A single phenylalanine, set in a loop just after two glycines, is the only aromatic residue at this site on a STAS-like domain-containing protein from Neisseriales. Our binder is a nanobody, numbered sequentially along its chain. Every structure and outcome here comes from prediction, with nothing measured.

Target: MKMISIAKDFTDTPAGRFGDYSGSKFRDSLLIPALQDNDTVTVDLSDVIGFGSSFLEEAFGGLIRGGFTEDELKKSLKITGGLSVYTSRIWQYISDAERRRRA

Starting binder: QVQLQESGGGLVQAGGSLRLSCAASGRTLDDYSFGWFRQAPGTEREFVAAIRWETGVTYYADSVKGRFTISIDKAKNTVYLQMNSLKPEDTAVYYCAANEGFRFRRRMKYWGQGTQVTVSS

In silico complex, binder last:
């Protein structure tokens, strides 16, 4: 099992889709490598000021665009900490991206 | 479960091109990722390129990016590696490999026998 703390391992002020503290940077630098190297990855949302939809959609919906499928993410990706609304949005973004991929 | 057979290796001059093929057999390949790895004598096997069968998404090692292209032909159950602008340092045995899910870095479960690529200067 691998743990990633967004606040500790990336930034406590993530924002946007592109750039140094963005969803694509988090996805490409931390999240995809961890998912490649581990059977399960837990992402801890604690201690982050807040999450914008652009950050969450690019980081997590972007996993589908990066080659993962929703079914395998349900087995390998866990979200903990922070507000439960962020966890719900993350899984909705993954589901939405999967639907767009299949269309 | 998945069986892999490489072909297309050989001798080529520096600057030339070569296409490797990997014939895959097994039940459903949709859940698999495929990759090419290479090993020169006295070195560890290194990642070259990967593709997710279902989505077509690709990844490349920095040393080959822009020169090599991985692709698939689903009708033929075949993975290709197009190698352009070849250099002597590309000389190696090239292996096709596969794994369930989108995992290609180091934990490939299925391997072919390898095909030799030799690039002369």
């Amino acid at each position: 099992m691998k743990m990633i703390s967004i606040a500790k391992d990336f930034t406590d002020t993530p924002a946007g889709r592109f750039g140094d503290y963005s969803g694509s940077k988090f996805r490409d630098s931390l999240l995809i490598p961890a998912l490649q190297d581990n059977d399960t990855v837990t992402v801890d949302l604690s201690d982050v000021i807040g999450f914008g939809s652009s950050f969450l959609e690019e980081a997590f919906g972007g996993l589908i665009r990066g080659g993962f499928t929703e079914d395998e993410l349900k087995k390998s990706l866990k979200i903990t900490g922070g507000l439960s609304v962020y966890t719900s949005r993350i899984w909705q973004y993954i589901s939405d991206a999967e639907r767009r991929r299949r269309a | 479960q998945v069986q892999l057979q490489e072909s297309g290796g050989g001798l080529v001059q520096a600057g030339g091109s070569l296409r490797l093929s990997c014939a895959a057999s097994g039940r459903t390949l949709d859940d698999y990722s495929f990759g090419w790895f290479r090993q020169a004598p006295g070195t560890e096997r290194e990642f070259v390129a990967a593709i997710r069968w279902e989505t077509g998404v690709t990844y490349y090692a920095d040393s080959v990016k822009g020169r090599f292209t991985i692709s698939i032909d689903k009708a033929k159950n075949t993975v290709y590696l197009q190698m352009n602008s070849l250099k002597p340092e590309d000389t190696a045995v090239y292996y096709c490999a596969a794994n369930e899910g989108f995992r290609f870095r180091r934990r490939m479960k299925y391997w072919g026998q390898g095909t030799q690529v030799t690039v002369s200067s």

The binder's CDR2 lies against target G66, G67, E72 and R101, while CDR3 reaches from Q36 and D39 to that phenylalanine, F68. Each candidate mutates the current lead, initially this starting binder, and is compared with it.

Problem: Does predicted binding survive Y59A+F102R intact? Y59 hydrogen-bonds to the target's G66 backbone; F102 rests on target G67 and F68, its backbone bonding to Q36.

Solution: No, it weakens, and the complex cannot be modelled reliably. Losing a hydroxyl or putting charge against a nonpolar patch could each be responsible.

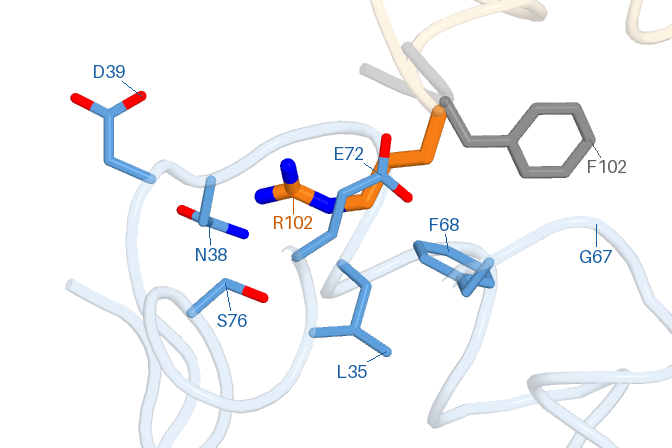
F102R near target G67, F68 and E72, with the old side chain gray, the new orange and the target blue, as in all close-ups. The close-ups each come from a single predicted structure, whose polar contacts are dashed; the description keeps to bonds found in a majority of the models.

Problem: What would you expect from T55Y? T55 leans against target R101.

Solution: Expect stronger binding, probably. Y55 also meets R101, although binder E54 loses its salt bridge to that arginine. A ring plausibly offers arginine a broader surface than threonine does. This becomes the current lead.

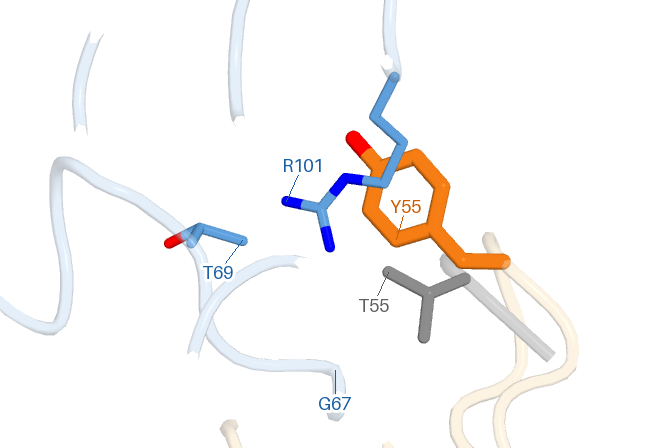
T55Y beside target G67, T69 and R101.

Problem: Does Y55T+F104V+R106H weaken the predicted interaction? Y55 contacts target R101, F104 touches and backbone-bonds to Q36, and R106 grazes D37.

Solution: Yes, severely, and no dependable arrangement emerges. Two rings vanish together, and we cannot apportion the blame.

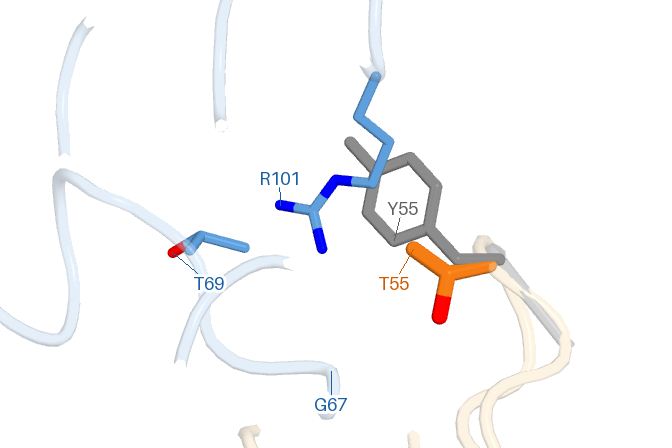
Y55T overlaid on the lead's pose, near target G67, T69 and R101.

Problem: With G56L, would you predict a stronger or weaker binder? G56, in CDR2, makes no lasting target contact.

Solution: Neither; comparable to before. Leucine finds no partner either. Y55 picks up target T69, while R52 and Y59 stop packing against G67 and G66. The lead stays.

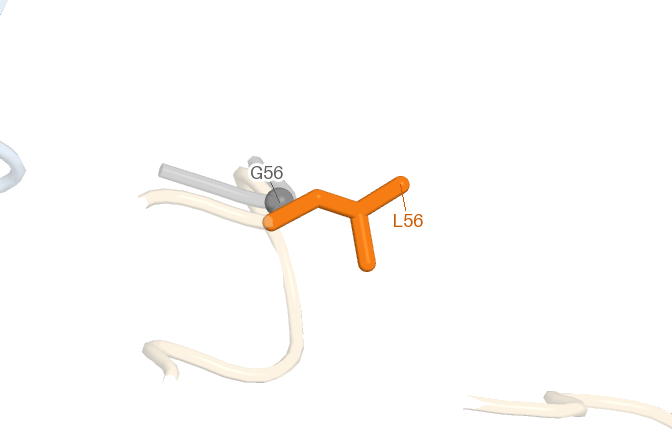
G56L, with no target residue close enough to draw.

Problem: Could you assess whether R105K makes a better or worse binder? R105 lies against target Q36 and bonds to it through the backbone.

Solution: Neither; predicted binding stays comparable. Lysine only brushes Q36, and Y59 loses its packing on target G66. Another long, positive side chain seems adequate here, but we keep arginine.

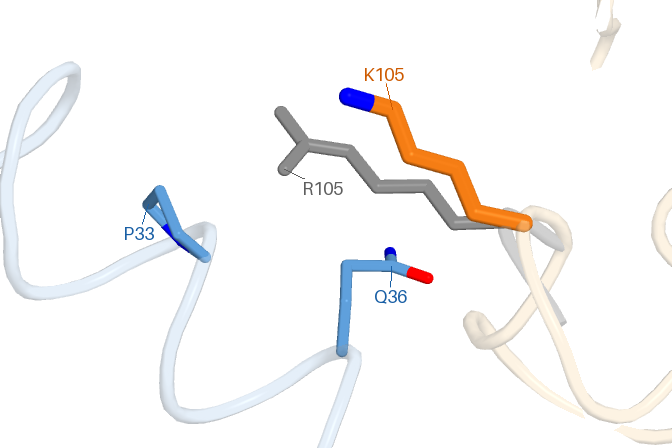
R105K beside target P33 and Q36.

Problem: Does modelled binding withstand V57L+F102T? V57 covers target G66 and G67. In the current lead, F102 contacts target L35, F68 and E72, with a backbone bond to Q36.

Solution: No, it weakens sharply, leaving the binder's placement uncertain. Leucine may crowd the glycines, or threonine may be too short to cover the nonpolar patch.

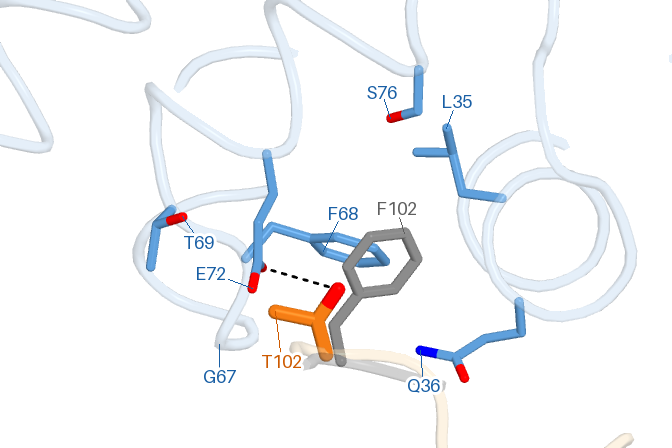
F102T near target L35, Q36, F68 and E72.

Problem: What would you expect from V57D+Y59H? Both old residues touch target G66; V57 also covers G67, and Y59 supplies a hydrogen bond.

Solution: Expect much weaker binding, likely, with no trustworthy model of the complex. Glycines offer aspartate no countercharge, and histidine may fall short of the backbone that tyrosine reaches.

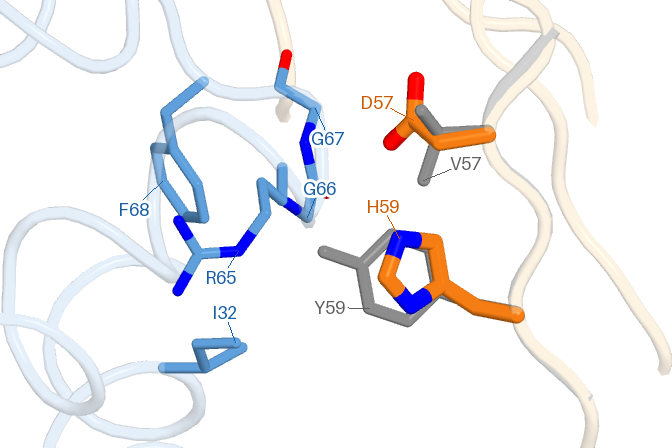
V57D+Y59H overlaid on the lead's pose, near target I32, G66 and G67.

Problem: Does Y55V weaken the modelled interaction? Y55 sits against target R101.

Solution: Yes, it does. Valine still touches R101, while Y59 loses its packing on target G66. Since tyrosine beats both threonine and valine, this position probably rewards a large ring over a small branched side chain.

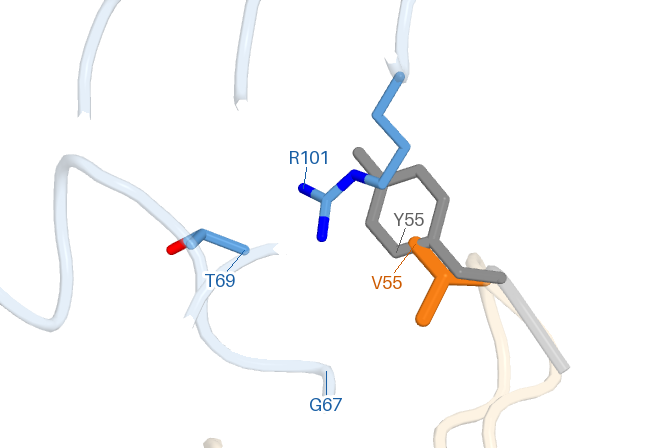
Y55V beside target G67, T69 and R101.

Problem: Would you call Y59S a stronger or weaker binder? Y59 rests on target G66 and hydrogen-bonds to its backbone.

Solution: Far weaker, by prediction, and without a reliable docked position. This mutation stands alone, so Y59 itself matters. Serine keeps a hydroxyl, but presumably lacks the reach and surface that the ring provides.

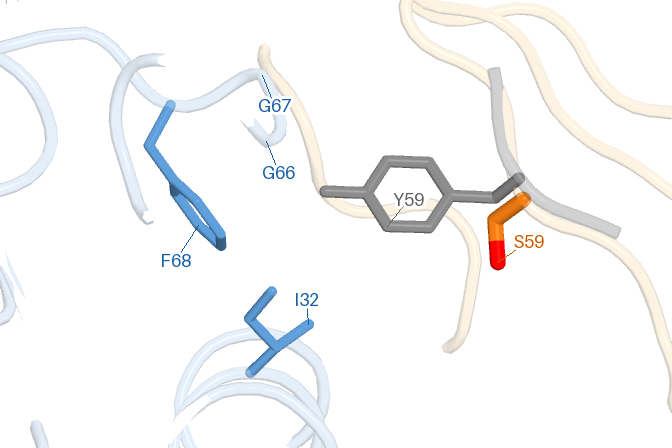
Y59S near target I32, G66 and G67.

Problem: Does F34M+Y55T+F102H give a better or worse binder? F34, in CDR1, has no steady partner. Y55 meets target R101, and F102 meets L35, Q36, F68 and E72.

Solution: A much worse predicted binder, whose position is unresolved. Reverting residue 55 surrenders an earlier gain, and polar histidine may suit L35 and F68 poorly.

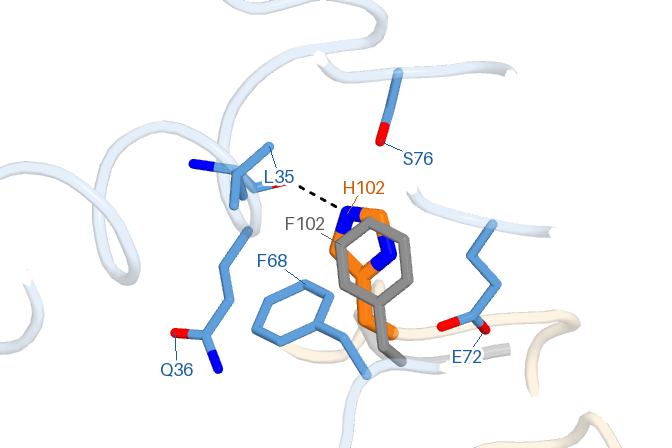
F102H near target L35, F68 and E72.

Problem: Does predicted binding survive R52L+R105Y? R52 forms a salt bridge with target E72, touches G67 and bonds to its backbone. R105 engages target Q36.

Solution: No, it drops steeply, and no convincing complex forms. Leucine cannot make either of R52's polar bonds, a plausible cause, though tyrosine at 105 may contribute.

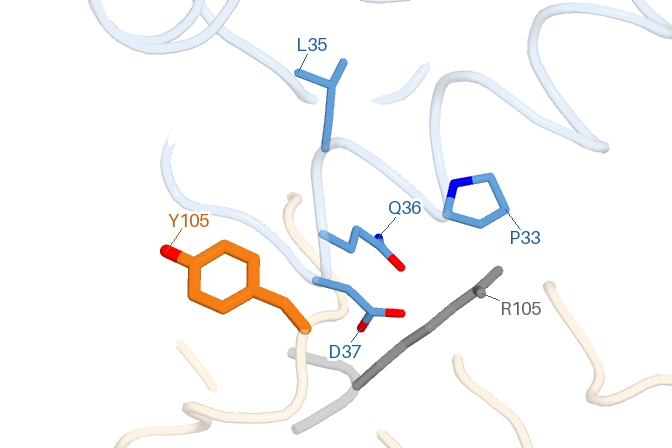
R105Y beside target P33, L35, Q36 and D37.

Problem: What would you expect from D31T+F102M? D31, in CDR1, makes no steady contact; F102 touches target L35, F68 and E72 and backbone-bonds to Q36.

Solution: Expect much stronger binding, probably. T31 remains unengaged, while M102 settles on target G67 and F68. Y55 gains a hydrogen bond to R101, and R103 trades its bond to the L35 backbone for a salt bridge with D39. R52 and Y59 lose some packing on the glycines. Flexible methionine may let both loops seat better, although D31T could share the credit. This is the new lead.

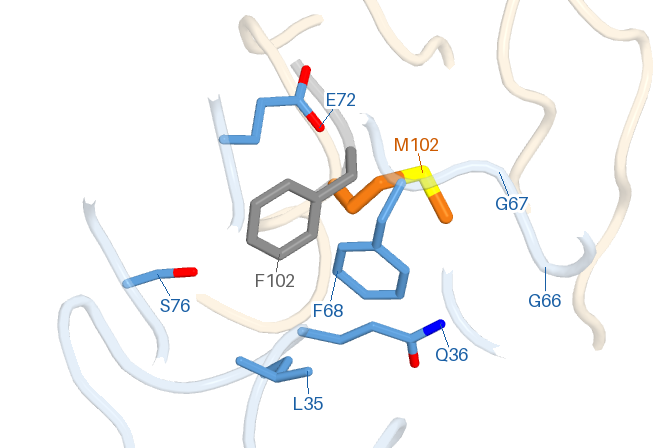
F102M near target L35, G67, F68 and E72.

Problem: Does T58A weaken the predicted interaction? T58, in CDR2, has no lasting target contact.

Solution: No, it is essentially unaffected. Alanine makes no contact either, and a new salt bridge from binder R106 to target D37 brings no clear benefit. The lead is unchanged.

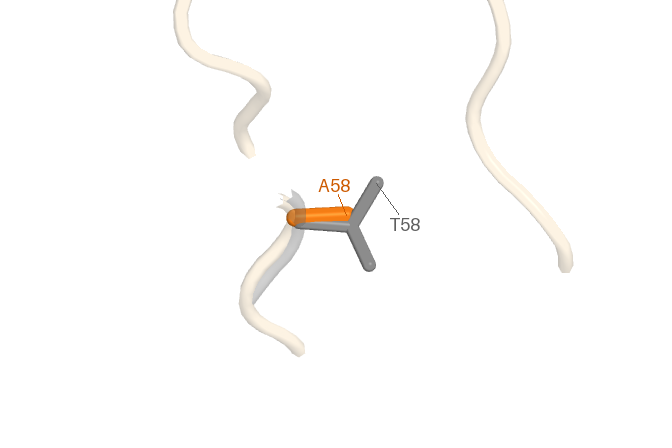
T58A, with no target residue within drawing range.

Problem: Would V57T+M102F+R105L make a stronger or weaker binder? V57 covers target G66 and G67, M102 covers G67 and F68, and R105 touches Q36 and hydrogen-bonds to it, both backbone to backbone and otherwise.

Solution: Much weaker, the prediction says. All three replacements keep their packing partners, and F102, R103 and F104 even gain hydrogen bonds involving backbone. However, position 105 loses its bonds to Q36, and Y55 its bond to R101. Those losses may matter, but the contacts alone hardly explain so large a fall.

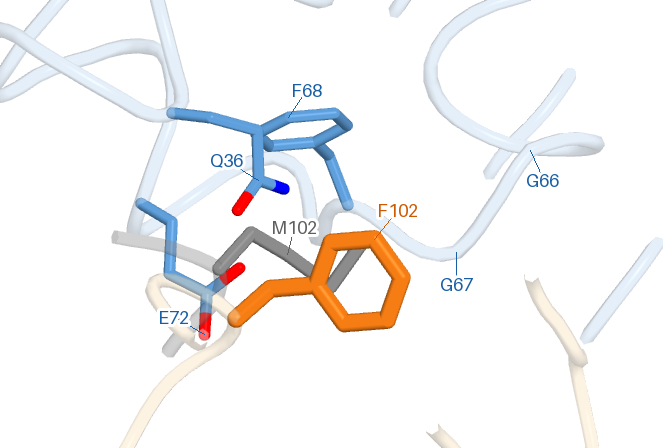
M102F near target Q36, G67 and F68.

Problem: Can you assess whether F34M+T58A+R107G makes a better or worse binder? None of these residues steadily touches the target in the current lead.

Solution: A better binder, as modelled, and our new lead. The replacements make no steady contact either, but R106 gains a hydrogen bond to the target's D37 backbone. T58A alone was neutral, so F34M or R107G may help indirectly, perhaps by reshaping CDR3.

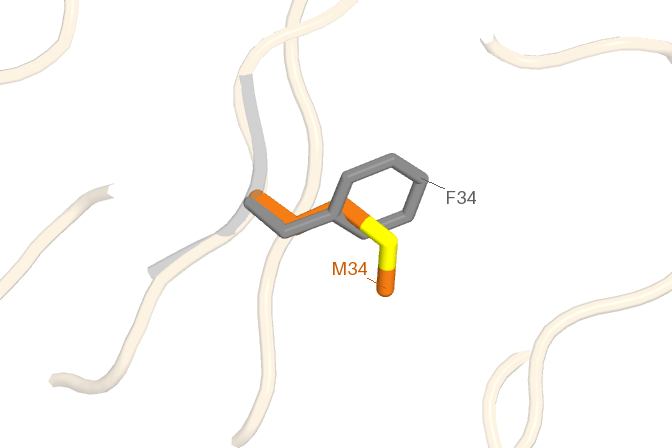
F34M, with no target residue near enough to show.

Problem: Does modelled binding survive Y55T+R105L+R106H intact? Y55 touches target G67 and R101 and hydrogen-bonds to R101; R105 bonds to Q36, and R106 to the D37 backbone.

Solution: No, it weakens greatly, and the binder cannot be placed with confidence. Changing three hydrogen-bonding residues at once probably loosens both loops.

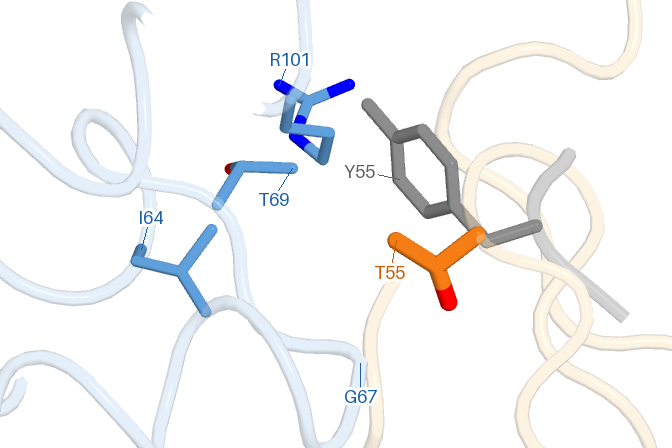
Y55T near target I64, G67, T69 and R101.

Problem: What would you expect from V57N+M102I+R103K? V57 covers target G66 and G67, M102 covers G67 and F68, and R103 lies along D37, N38 and D39, forming a salt bridge with D39.

Solution: Expect far weaker binding, likely. N57 stays on the glycines and K103 keeps the salt bridge, but I102 shifts to target L35, F68 and E72. Y55 loses G67 and its hydrogen bond to R101, and Y59 loses I32. CDR2 appears less well seated, though no single mutation can be blamed.

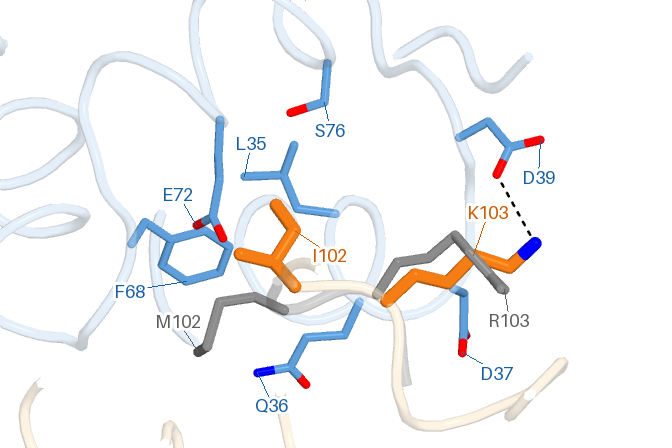
M102I+R103K near target L35, D37, D39, F68 and E72.

The best design therefore carries D31T+F34M+T55Y+T58A+F102M+R107G. It is predicted to bind far better than the start, with a confidently modelled interface.

Final binder: QVQLQESGGGLVQAGGSLRLSCAASGRTLDTYSMGWFRQAPGTEREFVAAIRWEYGVAYYADSVKGRFTISIDKAKNTVYLQMNSLKPEDTAVYYCAANEGMRFRRGMKYWGQGTQVTVSS

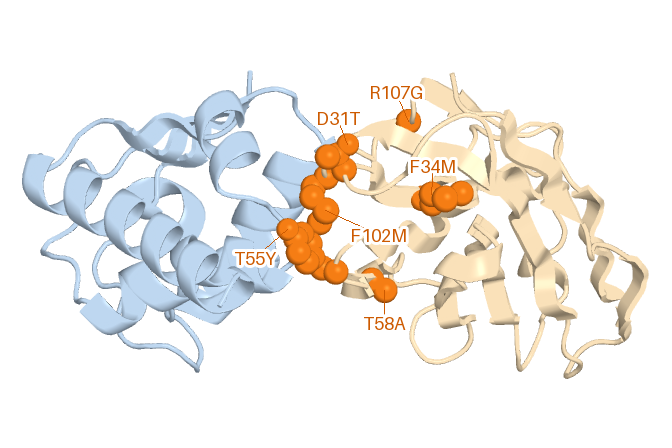
The final complex, with the target pale blue, the binder pale orange and side chains differing from the start as orange spheres.

So what does this target want? In CDR2, the predictions favor tyrosine at 55 against target R101 and tyrosine at 59 reaching the G66 backbone, the positions best supported by single mutations. They also favor keeping R52 paired with target E72 and a compact, nonpolar V57 over the glycines, though these were only changed alongside other residues.

In CDR3, they favor flexible, nonpolar methionine at 102 against target G67 and F68, arginine at 103 for D39, F104 and a long, positive residue at 105 along Q36, and R106 reaching D37. Much of this also rests on combined mutations, and two bonds to Q36 run backbone to backbone, so loop shape probably matters too.

The predictions argue against shrinking either tyrosine and, more tentatively, against polar or charged residues at 57 and 102, or trading the interface arginines for uncharged side chains.